The starting design was a 126-residue nanobody modelled against a Bacillota protein containing a methylated-DNA-[protein]-cysteine S-methyltransferase DNA binding domain. Every structure and binding outcome here came from prediction, with nothing measured.

Target sequence: MNAFTKNAVEIIQSIPEGKVMTYGQIAALAGSPRGARQVVRILHSMSRKYKLCWHRVVSAQGKISIKDEEGYRLQIMLLQDEGVVVTNDGYVDLQQYGA

Starting nanobody: QVQLVESGGGLVQAGDSLRLSCAASGRTSSIYLRGWFRQALGKEREFVAVITWRGGYTYYTDSVKGRFTISRDNAKNTVYLQMNSLKPEDTAVYYCARKDPYFDSHLHSTEDYDYWGQGTQVTVSS

Modelled complex:
Amino acid sequence: MNAFTKNAVEIIQSIPEGKVMTYGQIAALAGSPRGARQVVRILHSMSRKYKLCWHRVVSAQGKISIKDEEGYRLQIMLLQDEGVVVTNDGYVDLQQYGA
Amino acid sequence: QVQLVESGGGLVQAGDSLRLSCAASGRTSSIYLRGWFRQALGKEREFVAVITWRGGYTYYTDSVKGRFTISRDNAKNTVYLQMNSLKPEDTAVYYCARKDPYFDSHLHSTEDYDYWGQGTQVTVSS
């Protein structure tokens, strides 16, 4: 596991319940500000093995951007269950819920 | 360890109602999803409904939406499935299950559920 991936995994593991981070925020903290797509790939392939709470990661401006309807609904349900407000348009207020 | 025990199955006529229960023991976390699957004779186990533990947010498969209601009683560590307007095609063994939130899969994927009950038979005659 390269250094960026190891850092990203640790950062995602550290997101507290009821808080979110963006893909870009994680990439920047992991050492590559332009690595947001790599963070998406890490979440897709490694969440089960490393117990990553993928539902706590949102796109820029707090958008839930999963294209798959079931995945989209599941992310919203998991966030709501943690006390995170999600708007009808699929946004999370990063000033209130950003880690 | 977690054990899930279903009850409430039986033989009913089309149009009847039936309520299934799923009691859990040994539960230690509120972040898990609880759900129901069903398996008709000769078919794959299929997703029915799921509920989040704390907030009670629900999701249903299309064929039961409006007829089935999943609910929970946190004090009894029990999940219910209220089945109204039953049809012969609802005939199946009903299983309750618990989903780990760390698995980034569809709700229909049985491999993401780490504990299962033994099943309870529901038979709906026409």

Residues are numbered sequentially along each chain, not by an antibody scheme. The nanobody sat mainly on two binding loops, CDR2 and CDR3. In CDR2, Thr52, Tyr57 and Tyr59 lay along the target helix carrying Met77 and Asp81. CDR3 reached from target Arg48, across the loop from Lys51 to Trp54, to Glu70 and Leu74.

The first variant changed binder arginine 54 to lysine and glycine 55 to arginine, and computed binding went up sharply. Lys54 preserved the salt bridge to target Glu17, and both positions kept their backbone hydrogen bonds to target Asp81. Where glycine had offered no side chain, Arg55 rested against Asp81 and hydrogen-bonded to its backbone. That extra hold may have outweighed some packing lost elsewhere, though neither change was tested alone. This became the parent sequence, the base for further changes.

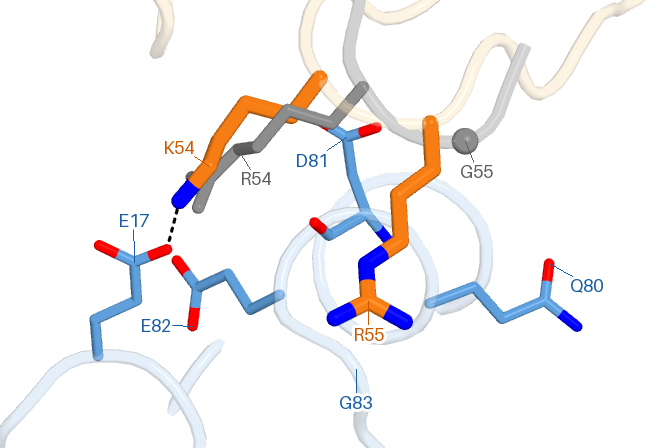
Arginine 54 to lysine and glycine 55 to arginine near target Glu17 and Asp81, with old side chains gray, new ones orange and target residues blue. Each close-up shows one of several predicted models, with close polar atoms joined by dashes; some don't hold up in repeat predictions, and the text doesn't count them.

Changing tyrosine 59 to lysine and tyrosine 102 to glutamate was expected to hurt badly. Tyr59 had lain against target Arg73 and Met77, and Tyr102 against target Lys51 and Leu52. The variant could not be placed reliably, so the loss of those aromatic surfaces is only a possible cause.

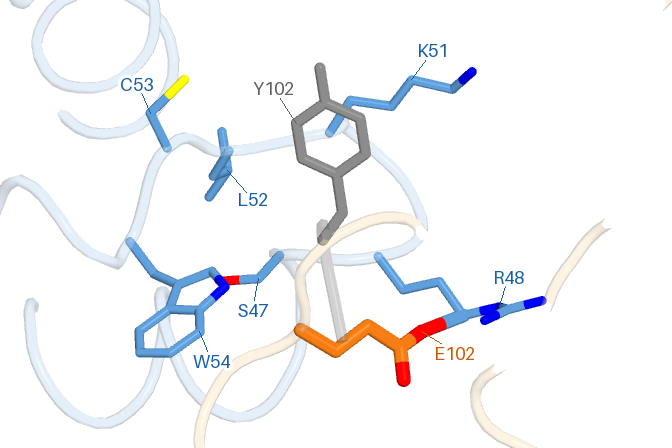
Tyrosine 102 to glutamate, with target Arg48, Lys51 and Leu52.

With tyrosine 102 to aspartate and leucine 107 to proline, the modelled interaction got much weaker. Asp102 left target Lys51 and Leu52 for a salt bridge with Arg48, and neighbouring binder Phe103 shifted toward target Leu43 and His44. Pro107 lost the leucine's contact with target Leu74 and its backbone hydrogen bond to Glu70, consistent with proline having no amide hydrogen to donate. The new salt bridge apparently could not compensate.

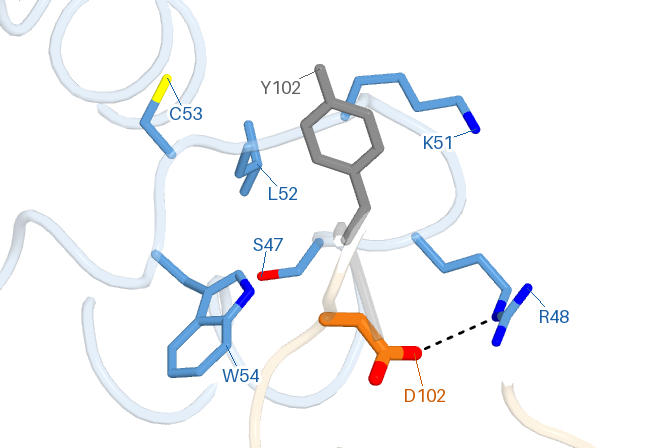
Tyrosine 102 to aspartate, with target Ser47, Arg48 and Trp54.

Tyrosine 57 to arginine, together with histidine 108 to glutamate, left computed binding about level. Arg57 covered target Gln80 and Asp81 as the tyrosine had. Glu108 made a backbone hydrogen bond to target Glu70 but also put a negative charge beside it. Elsewhere CDR2 gained contacts while CDR3 lost some, perhaps cancelling out. Neither change was kept.

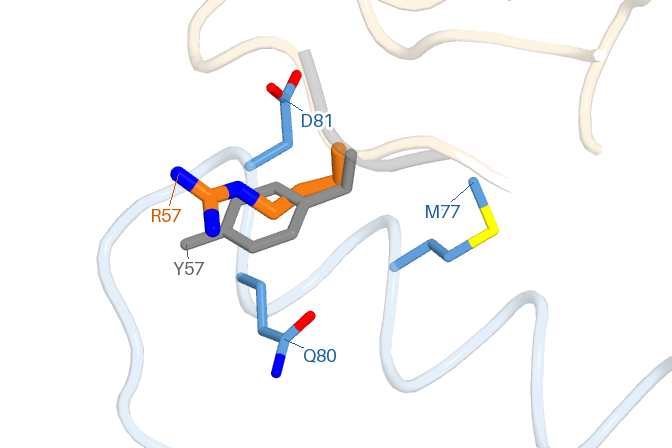
Tyrosine 57 to arginine beside target Met77, Gln80 and Asp81.

When lysine 99 went to proline and tyrosine 102 to isoleucine, the modelled interface deteriorated markedly. Lys99 had only grazed target Leu74, and Ile102 still met target Lys51 and Leu52, so the local contacts explain little. Proline may have reshaped CDR3, which gained contacts elsewhere while Phe103 and Asp104 lost their packing against target Arg48 and Trp54.

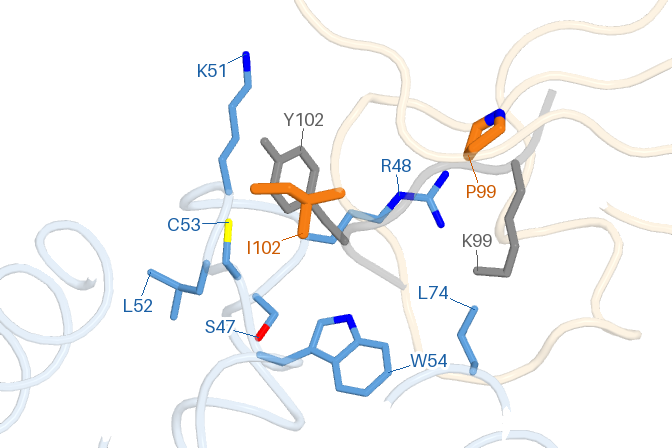
Lysine 99 to proline and tyrosine 102 to isoleucine, with target Lys51, Leu52 and Leu74.

A variant carrying glycine 56 to leucine and aspartate 104 to glutamate was expected to be a much weaker binder. Position 56 stayed at the fringe of target Asp81, while Glu104 remained against target Trp54 and added a hydrogen bond to His44. These contacts do not explain the drop. One possibility is that CDR2 needed a backbone shape that glycine adopts more easily than leucine.

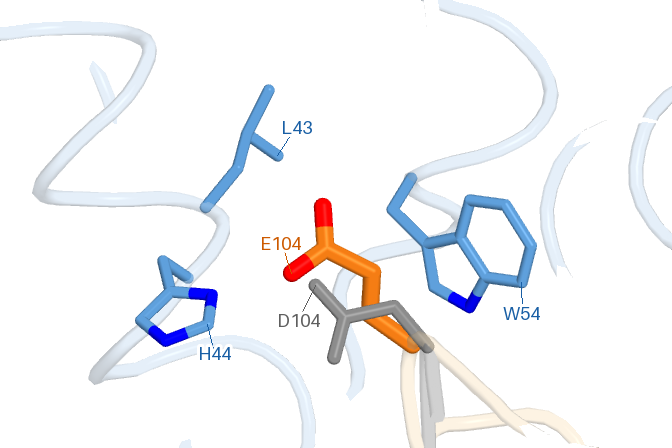
Aspartate 104 to glutamate near target Leu43, His44 and Trp54.

Changing arginine 55 to leucine and tyrosine 59 to leucine sent computed binding down. Leu59 retained the contacts with target Arg73 and Met77, and Leu55 still lay against Asp81. A leucine side chain cannot donate a hydrogen bond, however, and the one from arginine to the target backbone disappeared, which may have contributed.

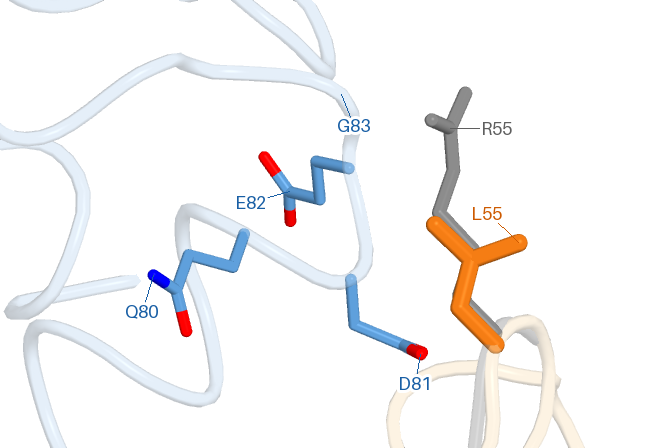
Arginine 55 to leucine beside target Gln80 through Gly83.

With leucine 107 to methionine and histidine 108 to threonine, the modelled interface improved. Leucine had packed against target Leu74, whereas the longer, flexible methionine spread across Arg73, Leu74 and Met77. Thr108 kept a hydrogen bond to target Glu70 and added another through its backbone. Fuller coverage of this helix plausibly outweighed the contacts that binder Phe103 and Asp104 lost with target Trp54. Both changes entered the parent sequence.

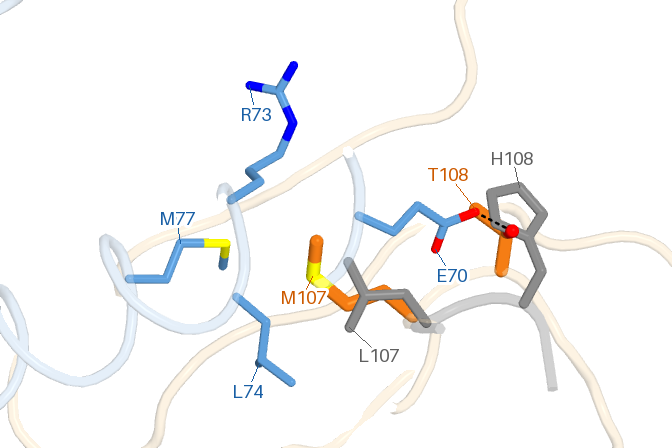
Leucine 107 to methionine and histidine 108 to threonine, with target Glu70, Arg73, Leu74 and Met77.

Threonine 52 to asparagine, paired with arginine 55 to histidine, made the modelled interaction far weaker. In the parent sequence, Thr52 nestled against target Met77 and hydrogen-bonded to Asp81, which Arg55 also held. No dependable binding arrangement emerged, possibly because both grips on Asp81 had been altered at once.

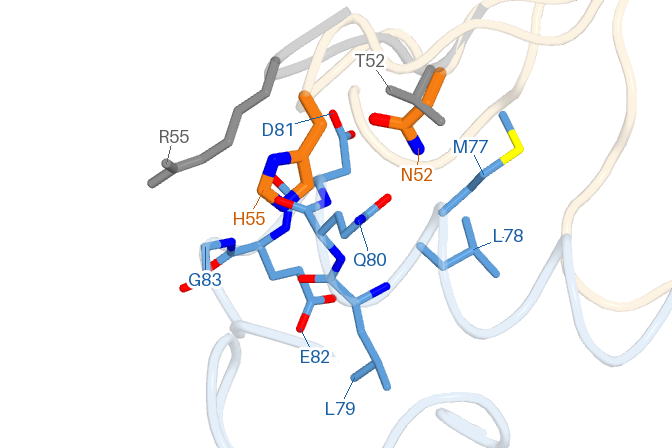
Threonine 52 to asparagine and arginine 55 to histidine, overlaid on the parent's pose near target Met77 and Asp81.

Computed binding fell steeply with serine 30 to lysine and threonine 52 to histidine. Ser30, in CDR1, had only brushed target Asp81, while Thr52 was closely engaged with it. The variant's placement was uncertain, but a histidine ring might be too bulky for the space threonine had occupied.

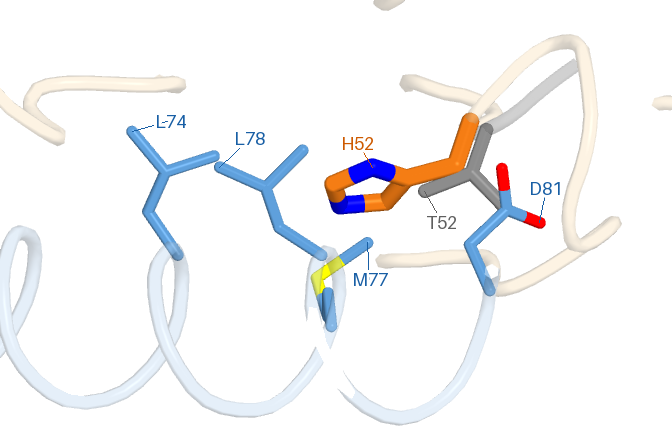
Threonine 52 to histidine, overlaid on the parent's pose near target Leu74, Met77, Leu78 and Asp81.

Combining threonine 52 to histidine with histidine 106 to asparagine was also expected to hurt greatly. His106 had hydrogen-bonded to target Asp68 and touched Glu70, and again there was no trustworthy model of the new contacts. Two poor results sharing His52 cast suspicion on that change without isolating it.

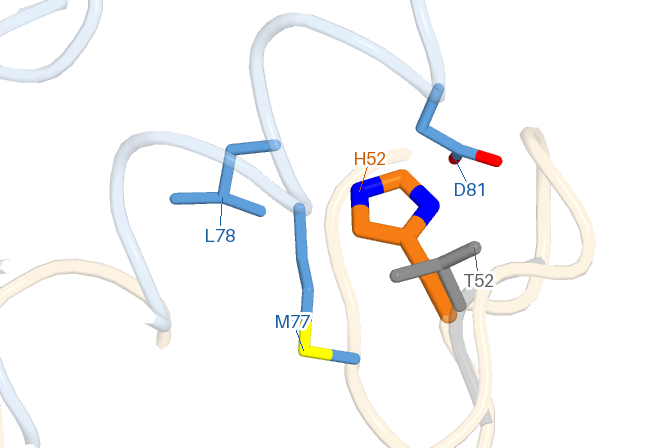
Threonine 52 to histidine, superimposed on the parent's pose beside target Met77, Leu78 and Asp81.

Tyrosine 57 to leucine and phenylalanine 103 to tyrosine left the modelled interaction about as strong as before. Leu57 covered target Gln80 and Asp81 and also reached Met77, suggesting that a ring was dispensable there. Phe103 had sat among target Leu43, His44, Trp54 and Ile66, whereas the more polar Tyr103 lay against Arg48. The parent sequence was retained.

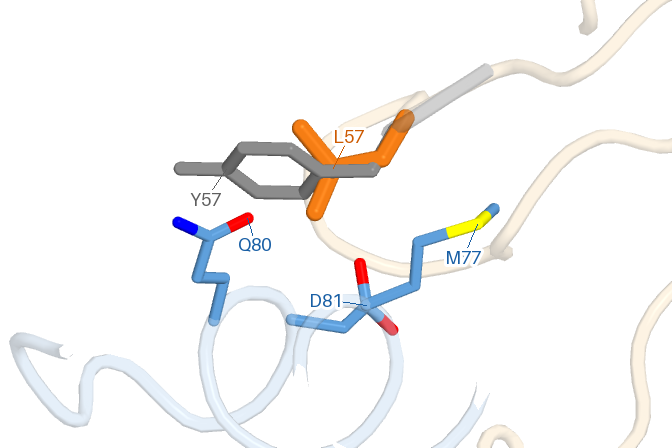
Tyrosine 57 to leucine beside target Met77, Gln80 and Asp81.

On its own, aspartate 104 to serine made little difference to computed binding. It removed a negative charge near target Asp68, but the small serine only skimmed target Trp54 and Leu74. Relieving that repulsion seemed to offer little net benefit, and the change was not carried forward.

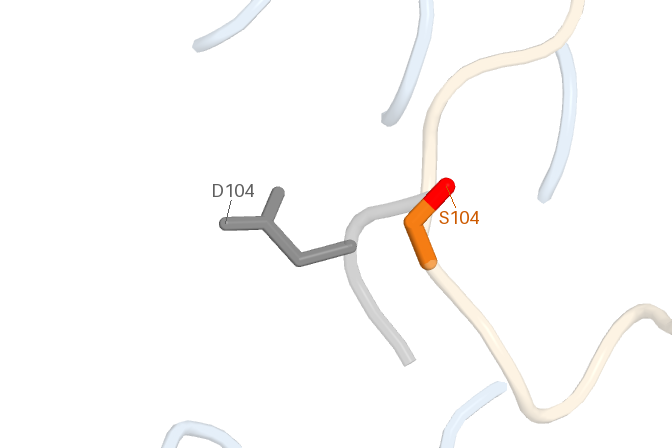
Aspartate 104 to serine, with the parent overlaid on the new pose and no target residue close enough to draw.

The single change of tyrosine 102 to arginine was expected to help. In this parent sequence the tyrosine rested on target Arg48, while the arginine lay along Lys51, Leu52 and Cys53. Its long side chain may have fitted that loop well enough to offset the nearby positive charge of Lys51. Arg102 joined the parent sequence.

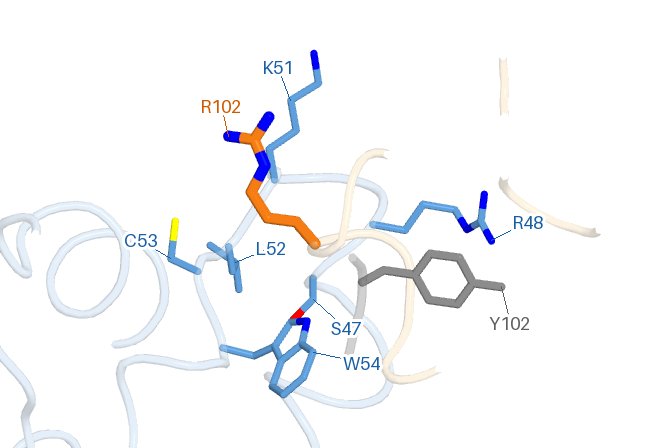
Tyrosine 102 to arginine, with target Arg48, Lys51, Leu52 and Cys53.

After threonine 52 to lysine and phenylalanine 103 to methionine, the modelled interface deteriorated severely. Phe103 had been leaning on target Arg48, and Thr52 on Met77 and Asp81. Lysine might seem a natural partner for that aspartate, yet the prediction found no convincing placement. As with asparagine and histidine, its greater size may have been a problem.

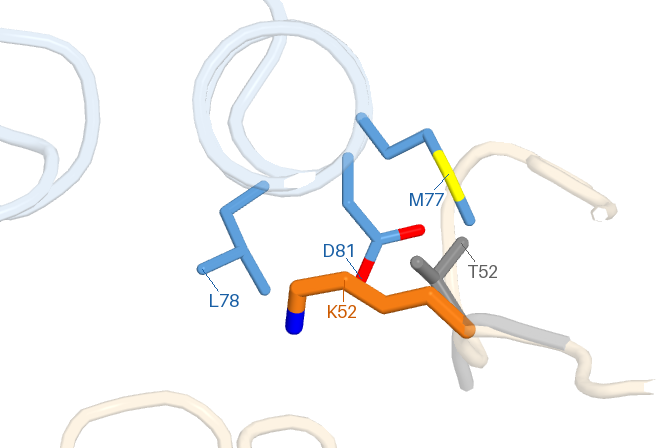
Threonine 52 to lysine, overlaid on the parent's pose near target Met77, Leu78 and Asp81.

Changing tyrosine 59 to asparagine and serine 105 to threonine left computed binding essentially unchanged. The shorter Asn59 kept target Met77 but lost Arg73, and Thr105 met target Trp54 as serine had. Binder Arg55 regained a hydrogen bond to the backbone of target Asp81, absent from this parent's model, perhaps balancing the loss. Neither change was adopted.

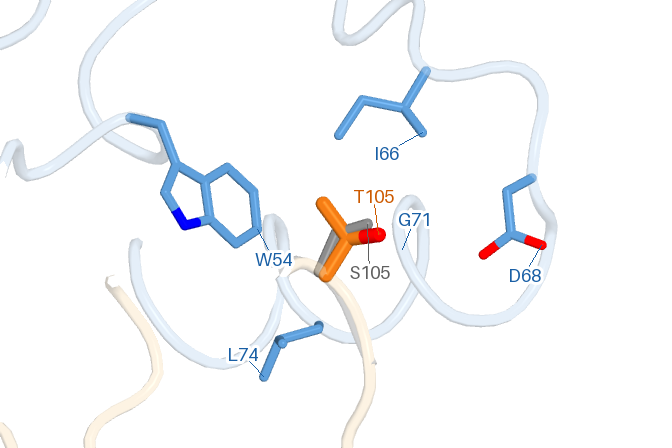
Serine 105 to threonine, with target Trp54, Asp68 and Leu74.

The best design overall therefore carried arginine 54 to lysine, glycine 55 to arginine, tyrosine 102 to arginine, leucine 107 to methionine and histidine 108 to threonine. Its interface was confidently predicted, and it was expected to be a much stronger binder than the starting nanobody.

Final nanobody: QVQLVESGGGLVQAGDSLRLSCAASGRTSSIYLRGWFRQALGKEREFVAVITWKRGYTYYTDSVKGRFTISRDNAKNTVYLQMNSLKPEDTAVYYCARKDPRFDSHMTSTEDYDYWGQGTQVTVSS

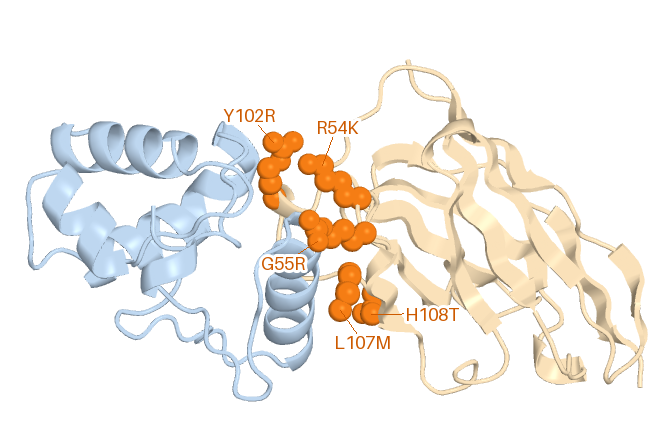
The whole final complex, with the target pale blue, the binder pale orange and side chains that differ from the start as orange spheres.

Against this target, the predictions favored a binder that held both ends of the helical stretch from Glu70 to Asp81. At the Asp81 end, that meant a small, hydrogen-bonding threonine at binder position 52, a positive residue at 54 facing target Glu17, and arginine at 55. Toward the other end, they favored flexible, hydrophobic Met107 across target Arg73, Leu74 and Met77, paired with Thr108 hydrogen-bonding to Glu70. On the target's Lys51 to Trp54 loop, binder Pro101 supplied a backbone hydrogen bond, and Arg102 gave the only gain traceable to a single change.

Binder positions 57 and 59 appeared more tolerant, and 104 accepted serine. The predictions disfavored variants with larger residues at 52, acidic residues or isoleucine at 102, proline at 99 or 107, or leucine in place of Gly56. Each of those came with a second change, so they are best treated as risks, with the most consistent warning attached to replacing Thr52.